An arginine in a loop of the target, a PqqD family protein from Bacteroidaceae, placed a positive charge amid the many hydrophobic side chains of the binding site. The starting design against it was a 69-residue minibinder that made contact through two helices. All structures here were modelled, and every statement about binding is a prediction drawn from them rather than a measurement.

Target sequence: MKKQFNLLDTVPVCAEIVRTEWEDECAVLILPRFRKAWMQRWLVPKALSREVRIPLEEHGSAVWRLVDGHRTVGEIIGLMEPHFGADKNYASRVAAYIVQLQRDGFIRLLARKEGEDV

Starting binder sequence: MKSYREFLEKEYREYKKAFEETMEEIKELIEEGKAGSEEGKKKLAMAIALFIAISATYLKIRKMLEMMQ

Predicted starting complex, target first:
Amino acid sequence: MKKQFNLLDTVPVCAEIVRTEWEDECAVLILPRFRKAWMQRWLVPKALSREVRIPLEEHGSAVWRLVDGHRTVGEIIGLMEPHFGADKNYASRVAAYIVQLQRDGFIRLLARKEGEDV
Amino acid sequence: MKSYREFLEKEYREYKKAFEETMEEIKELIEEGKAGSEEGKKKLAMAIALFIAISATYLKIRKMLEMMQ
Repeated sequence: MKKQFNLLDTVPVCAEIVRTEWEDECAVLILPRFRKAWMQRWLVPKALSREVRIPLEEHGSAVWRLVDGHRTVGEIIGLMEPHFGADKNYASRVAAYIVQLQRDGFIRLLARKEGEDV
Repeated sequence: MKSYREFLEKEYREYKKAFEETMEEIKELIEEGKAGSEEGKKKLAMAIALFIAISATYLKIRKMLEMMQ
């Protein structure tokens, strides 16, 4: 079984294949169309761009801005409080969003002490 | 604003066209007899793998759009 880490103590870092462009306060994530290098190098059908441009909404973009490879998930959640006002469940929503970013391959979660991937 | 739905609708249209283009590429590779050489076999195998990947994504996006109604 994989070693379990406390999510709040992990440090998210943007995946190397992701490039970010900003349109005002909203991030646009730019990734290669295919993760497999041979598919990306091969003749991609003309109908498909070689890059995927994924728009993030305002709250997701605010989280994305705080992902710098130095802040823990807990620190990011603390900094997000002003963005959600009185939403008592904001912390769990931010944590879930960060987990979803990792599941989608947009970030990696690093252990603070050992540098192991989670 | 429904920017994510608009993103999916655009991807759906592009993947539909890509599905058709890749199928035509496969037909051309078969008809030109390139499947008989080692290079032709390799190109055909790669085109089939790409077609499978495109088809899977196309069907997934269609399902996602249907669920969003």

## Trial 1: A47Y

The first swap, A47Y, replaced binder Ala47, a helix 2 residue with no consistent target contact. With tyrosine swapped in, the design ended up a much stronger predicted binder and became the current lead. Tyr47 lay against target Leu43, and binder Leu50 gained contact with target Met39. The aromatic ring probably covered hydrophobic surface that a methyl group could not reach.

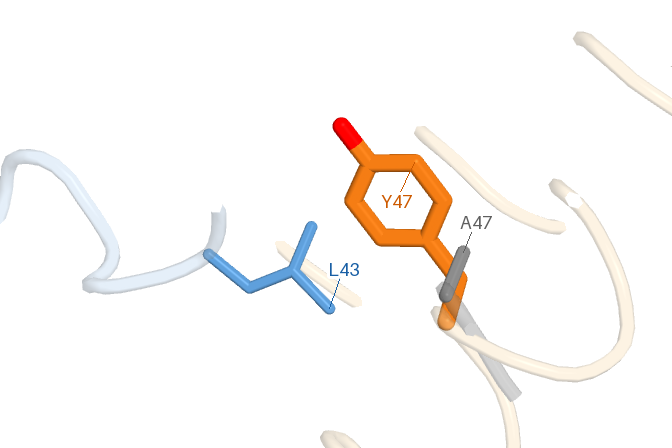
A47Y beside target Leu43, with the old side chain in gray, the new one in orange and the target in blue. Only one of the repeated predictions is pictured each time, with dashes for its possible hydrogen bonds; only those that persist from model to model count as bonds in the text.

## Trial 2: E21F and M46I

E21F replaced binder Glu21 in helix 1, which hydrogen-bonded to the backbone of target Lys46 and Ala47. M46I replaced binder Met46 in helix 2, which rested on target Trp38 and Leu43. The pair greatly weakened predicted binding and was dropped. The complex could not be modelled reliably. Phenylalanine cannot make the glutamate's hydrogen bonds, but either swap could have contributed.

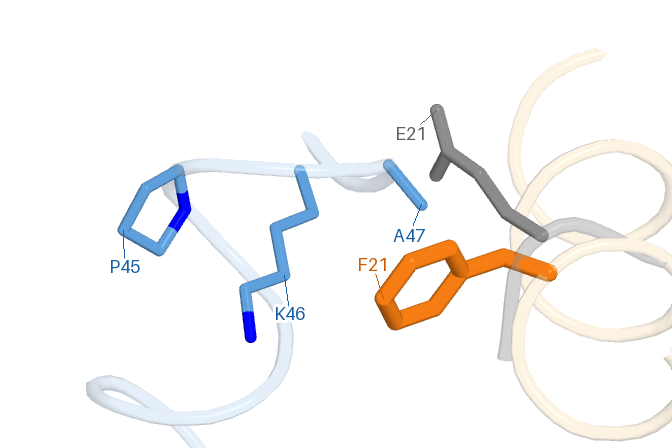
E21F with target Pro45, Lys46 and Ala47.

## Trial 3: E21R

E21R alone reversed the charge of the binder residue that held the backbone of target Lys46 and Ala47. The resulting interface was predicted to be far less stable, and Glu21 stayed. No dependable binding arrangement emerged. A carboxylate can accept hydrogen bonds from backbone amides, which neither an arginine nor a phenylalanine side chain can do, so this position probably needed an acceptor.

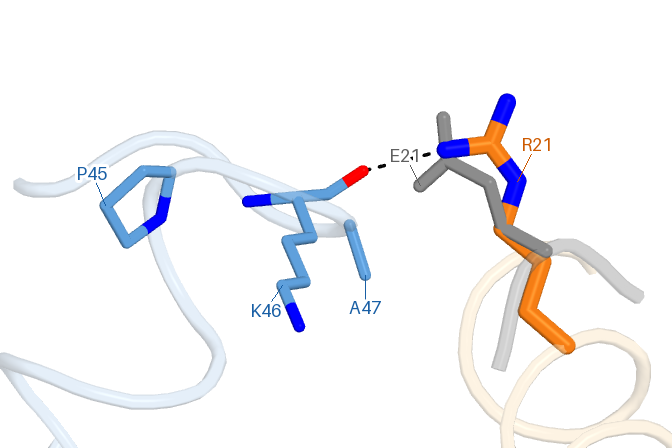
E21R with target Pro45, Lys46 and Ala47.

## Trial 4: E14Y and M46Y

Tyrosines replaced binder Glu14 in helix 1, which grazed target Ala47 and Leu48, and binder Met46, which touched target Trp38 and Leu43. Built into the current lead, the swaps sharply loosened predicted binding and were discarded.

Tyr14 remained marginal. Tyr46 kept target Leu43 and hydrogen-bonded to the backbone of target Val44, but lost Trp38. Binder Glu21 lost its backbone hydrogen bonds and binder Ala18 left target Pro45, although binder Lys17 and Ala53 reached target Ala47 and Phe34, respectively. Added bulk at either site may have shifted the binder against the target loop.

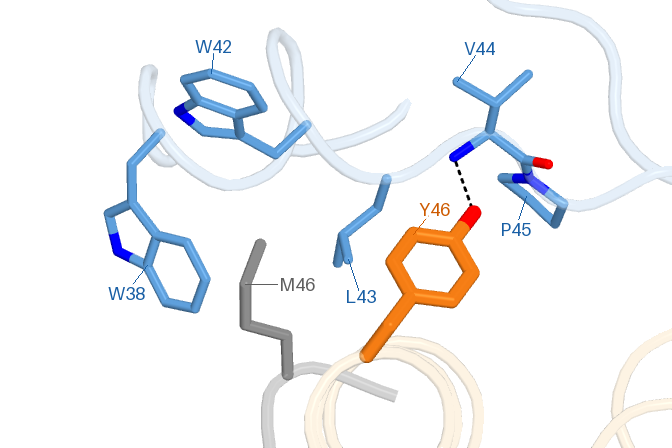
M46Y with target Trp38, Trp42, Leu43, Val44 and Pro45.

## Trial 5: E14D

E14D shortened binder Glu14, at the fringe of target Ala47 and Leu48, while keeping its charge. With aspartate in place, the design was predicted to bind better and became the current lead. Asp14 only skimmed the same residues, and binder Ile54 eased away from target Pro45, so the contacts did not explain the gain.

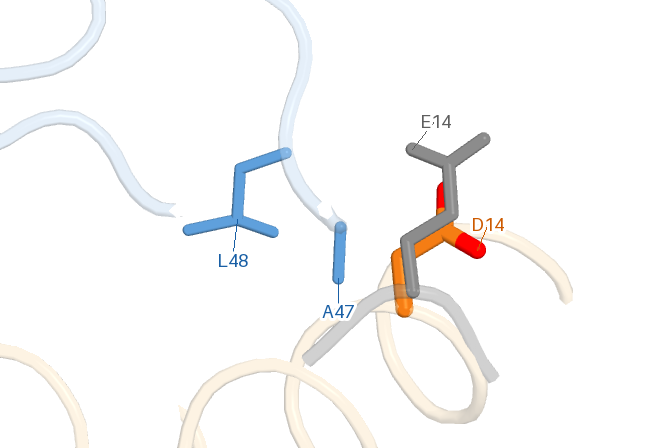
E14D near target Ala47 and Leu48.

## Trial 6: F19M

F19M changed binder Phe19, a helix 1 residue without a regular partner on the target. The variant ended up with about the same predicted binding as the current lead and was not kept. Met19 also stayed clear of the target, which probably explained the tolerance, although binder Ile54 gained contact with target Phe34.

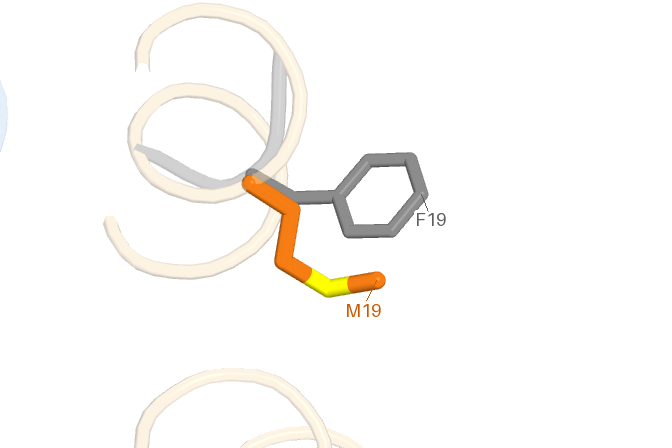
F19M, with no target residue close enough to draw.

## Trial 7: I54Q

I54Q put a polar amide in place of binder Ile54 in helix 2, which lightly touched target Phe34 and Pro45. The swap weakened predicted binding severely, and Ile54 was retained. The variant could not be placed on the target with confidence. Isoleucine may have sheltered this nonpolar patch or supported the binder's own helix packing, roles less suited to glutamine.

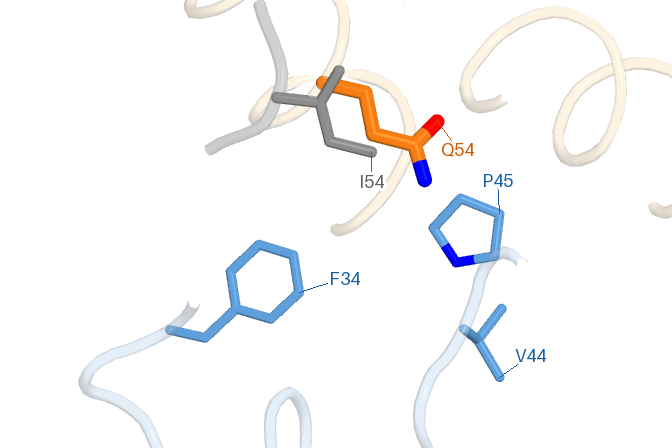
I54Q with target Phe34, Val44 and Pro45.

## Trial 8: M46F

M46F alone replaced the binder methionine lying against target Trp38 and Leu43. The modelled interface was far less stable afterward, and the swap was rejected. Phe46 kept Leu43 but lost Trp38, while binder Glu21 lost its hold on target Lys46 and Ala47. The resemblance to trial 4 suggested that a rigid ring fitted less well than flexible methionine and disturbed the hydrogen bonds made from the other helix.

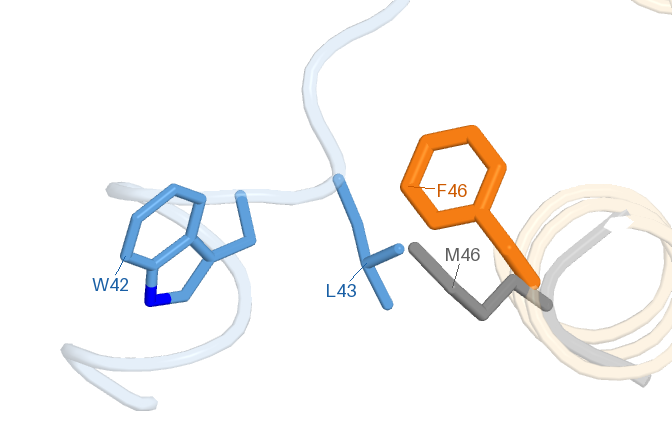
M46F with target Trp42 and Leu43, the old binder laid onto the new pose.

## Trial 9: A53E

A53E lengthened binder Ala53, which met target Met39 from helix 2. Introduced into the current lead, it tightened predicted binding and was carried forward. Glu53 contacted target Phe34 as well as Met39. No salt bridge appeared, so the benefit may have come from glutamate's methylene groups covering more hydrophobic surface.

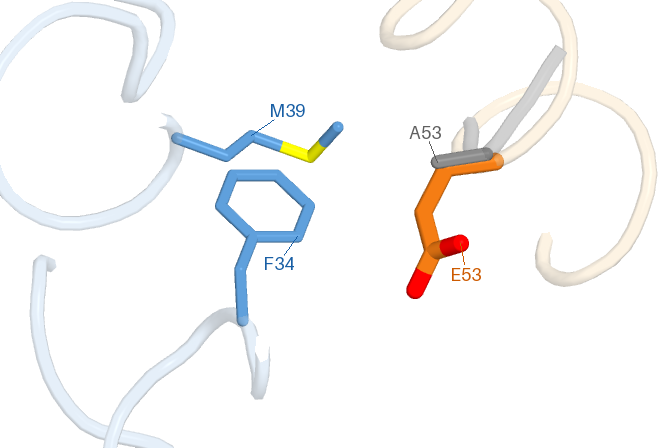
A53E with target Phe34 and Met39.

## Trial 10: K2L and M64K

K2L altered Lys2 in the binder's N-terminal loop, and M64K altered Met64 in helix 2; neither residue had a persistent target contact. With both in place, the design was expected to bind better and became the current lead. Leu2 brushed target Pro55, Lys64 stayed out of the interface, and binder Met1 settled onto target Glu23, Val28 and Pro55. A repositioned N-terminus may have helped, but the effects of the two swaps could not be separated.

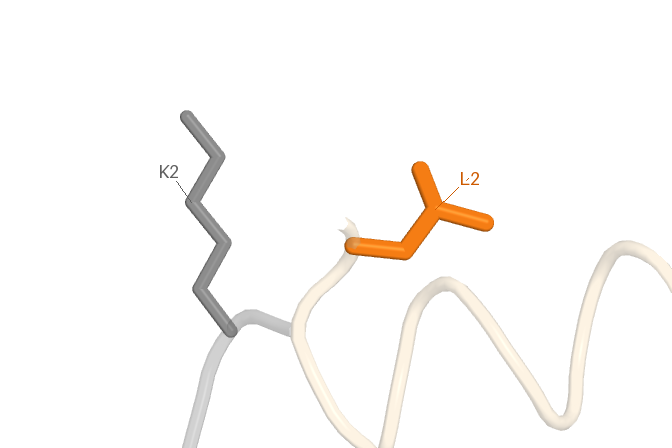
K2L, with the old binder laid onto the new pose and no target residue near enough to draw.

## Trial 11: E11L

E11L removed the charge of binder Glu11 in helix 1, the salt-bridge partner of target Arg33. Swapping in leucine left a far weaker predicted binder, which was set aside. Its position on the target was uncertain. Leucine cannot pair with arginine, so loss of the salt bridge was the likely cause.

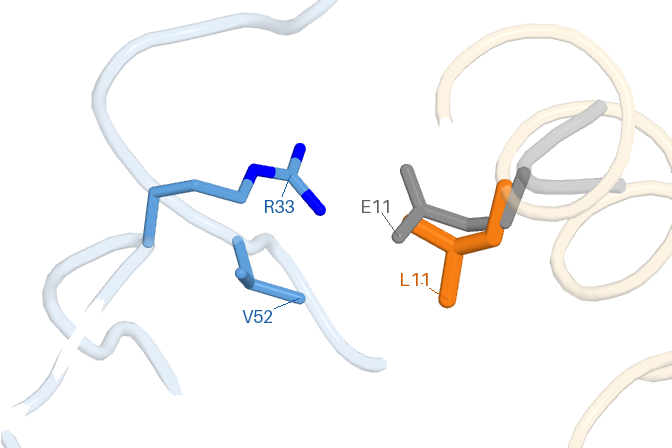
E11L with target Arg33 and Val52, the variant laid onto the earlier design's pose.

## Trial 12: F19Y

F19Y added a hydroxyl to binder Phe19, which lay outside the interface. It left predicted binding essentially unchanged and was not adopted. Like methionine before it, Tyr19 found no lasting target contact, suggesting that this position accepted various large side chains.

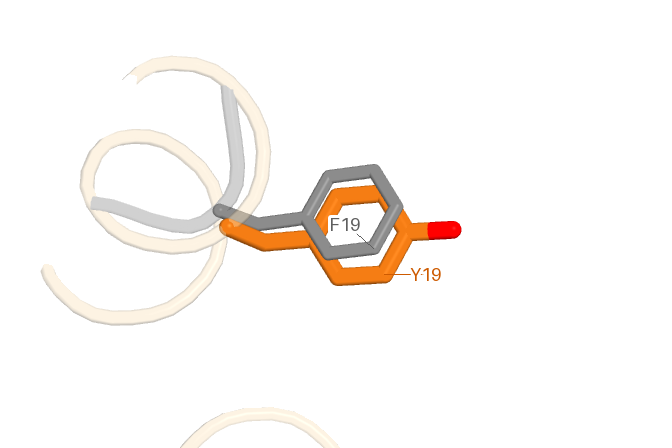
F19Y, with no target residue within drawing distance.

## Trial 13: S3N and E11D

S3N changed binder Ser3, a loop residue just touching target Pro55 and Glu57, while E11D shortened the acid paired with target Arg33. The interface after these swaps was computed to be much less stable, and neither was kept. Asp11 still formed the salt bridge, Asn3 grazed target Tyr97, and binder Met1 lost target Glu23 and Val28. The shorter acid may have pulled the helix out of position, or asparagine may have redirected the N-terminus.

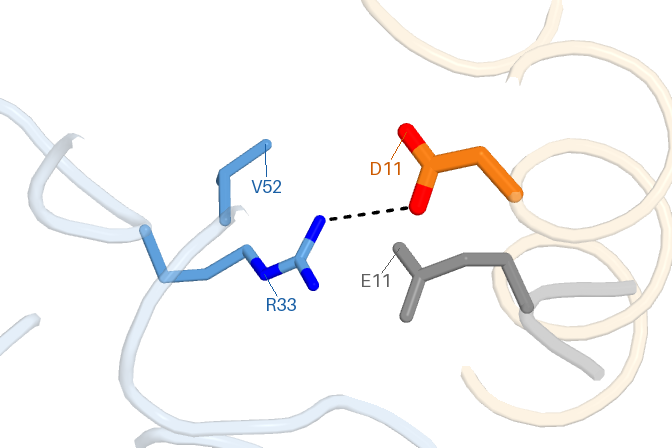
E11D with target Arg33 and Val52.

## Trial 14: M1N and A49T

M1N replaced binder Met1, which lay across target Glu23, Cys26, Val28 and Pro55. A49T enlarged binder Ala49 in helix 2, next to target Trp38. Added to the current lead, the pair roughly preserved predicted binding and was not carried forward. Asn1 traded methionine's packing for a hydrogen bond to Glu23, and Thr49 kept Trp38. Binder Glu53 gained a salt bridge with target Lys36, while binder Leu50 lost target Pro45. These changes may have cancelled, or each may have mattered little.

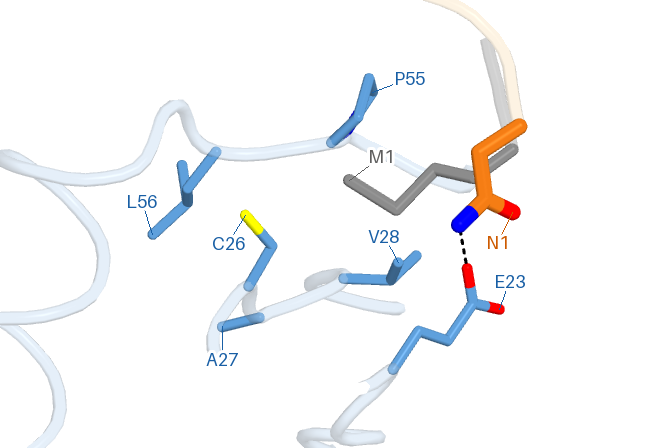
M1N with target Glu23, Cys26, Ala27, Val28, Pro55 and Leu56.

## Trial 15: A49Q

A49Q placed a longer, polar side chain where binder Ala49 met target Trp38. With glutamine there, the design was predicted to bind about the same, and the current lead stood. Gln49 maintained the Trp38 contact, and binder Leu50 again lost target Pro45. Alanine, threonine and glutamine all reached the tryptophan, so extra size apparently offered no net advantage.

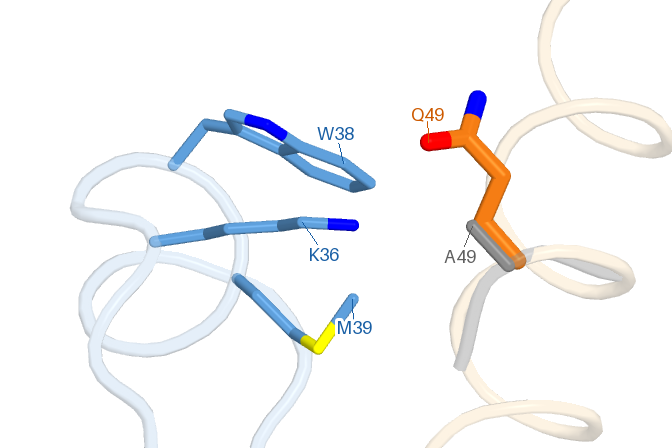
A49Q with target Lys36, Trp38 and Met39.

## Trial 16: D14E and Y47A

D14E and Y47A restored the starting residues at binder Asp14, which skimmed target Ala47 and Leu48, and binder Tyr47, which leaned on target Leu43. The design ended up a weaker predicted binder, so Asp14 and Tyr47 remained. Glu14 stayed peripheral, binder Ala47 fell short of Leu43, and binder Glu21 lost its packing on target Pro45 and Lys46 and its hydrogen bond to the latter. This agreed with trials 1 and 5, without showing which reversal cost more.

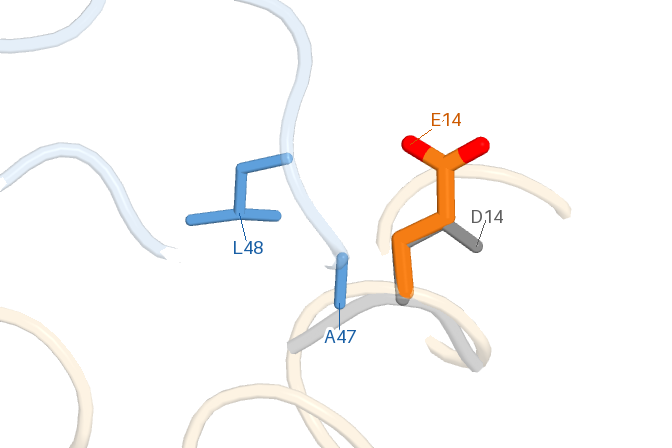
D14E near target Ala47 and Leu48.

## Trial 17: M1Q

M1Q put a polar side chain of similar length where binder Met1 contacted target Glu23, Cys26, Val28 and Pro55. It left computed binding about the same and was not retained. Gln1 made only glancing contact with Glu23, Val28 and Pro55, implying that methionine's closer packing contributed little.

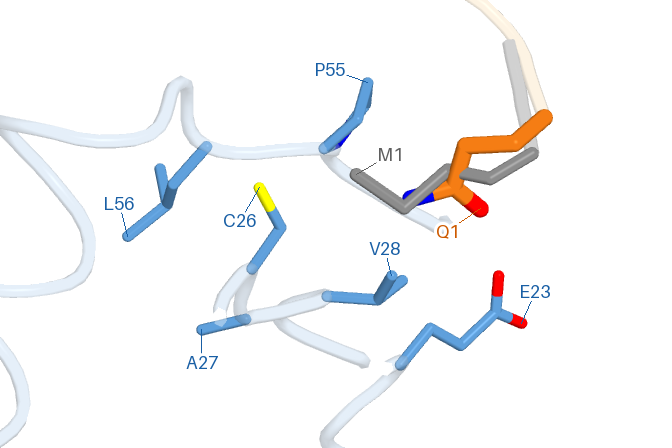
M1Q with target Glu23, Cys26, Ala27, Val28, Pro55 and Leu56.

## Trial 18: M1I

M1I substituted a branched hydrophobic residue for binder Met1 on the same target patch. The interface was predicted to be about as stable as before, and Met1 stayed. Ile1 sat against target Glu23, Val28 and Pro55 but missed Cys26. Together with the asparagine and glutamine variants, this pointed to a permissive position.

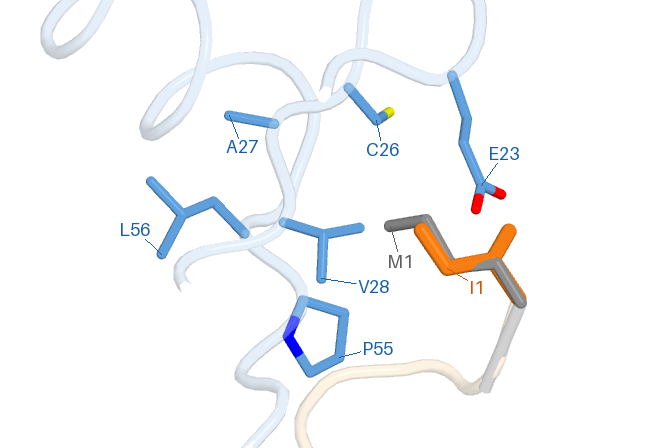
M1I with target Glu23, Cys26, Ala27, Val28, Pro55 and Leu56.

## The final design and what the target favored

The best design was the one from trial 10, carrying K2L, E14D, A47Y, A53E and M64K. It was predicted to bind far better than the starting design, and its interface was modelled with confidence.

Final binder sequence: MLSYREFLEKEYRDYKKAFEETMEEIKELIEEGKAGSEEGKKKLAMYIALFIEISATYLKIRKKLEMMQ

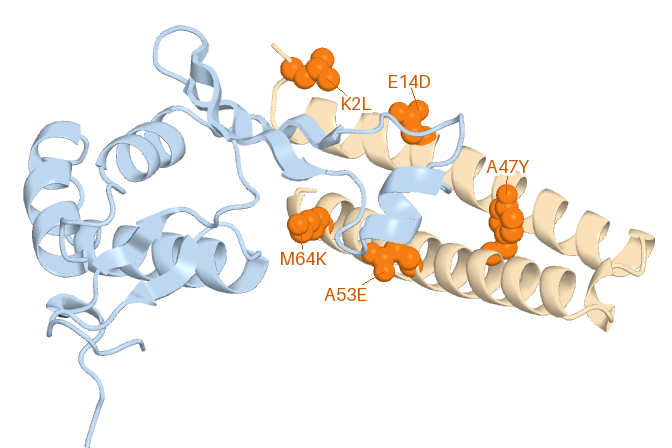
The final complex, with the target in pale blue, the binder in pale orange and the side chains that differ from the start as orange spheres.

On binder helix 1, the predictions favored two glutamates: Glu11 to pair with target Arg33, and Glu21 to hydrogen-bond to the backbone of target Lys46 and Ala47. Around them, binder Tyr4 and Phe7 covered the target stretch from Val52 to Glu57, binder Tyr15 met target Arg33 and Leu48, and binder Ala18 met target Pro45 and Leu48, although none of these four was varied. Aspartate was preferred to glutamate at binder position 14, for no evident structural reason.

On binder helix 2, the predictions favored side chains that fitted the hydrophobic surface of target Phe34, Trp38, Met39, Leu43 and Pro45: flexible methionine at 46, tyrosine at 47, the longer reach of glutamate at 53 and nonpolar isoleucine at 54, surrounding the unvaried Leu50. Binder positions 1, 19 and 49 tolerated the swaps tried without gaining from them. The predictions argued against removing the acid at 11 or 21, placing an aromatic ring at 46, or putting a polar residue such as glutamine at 54.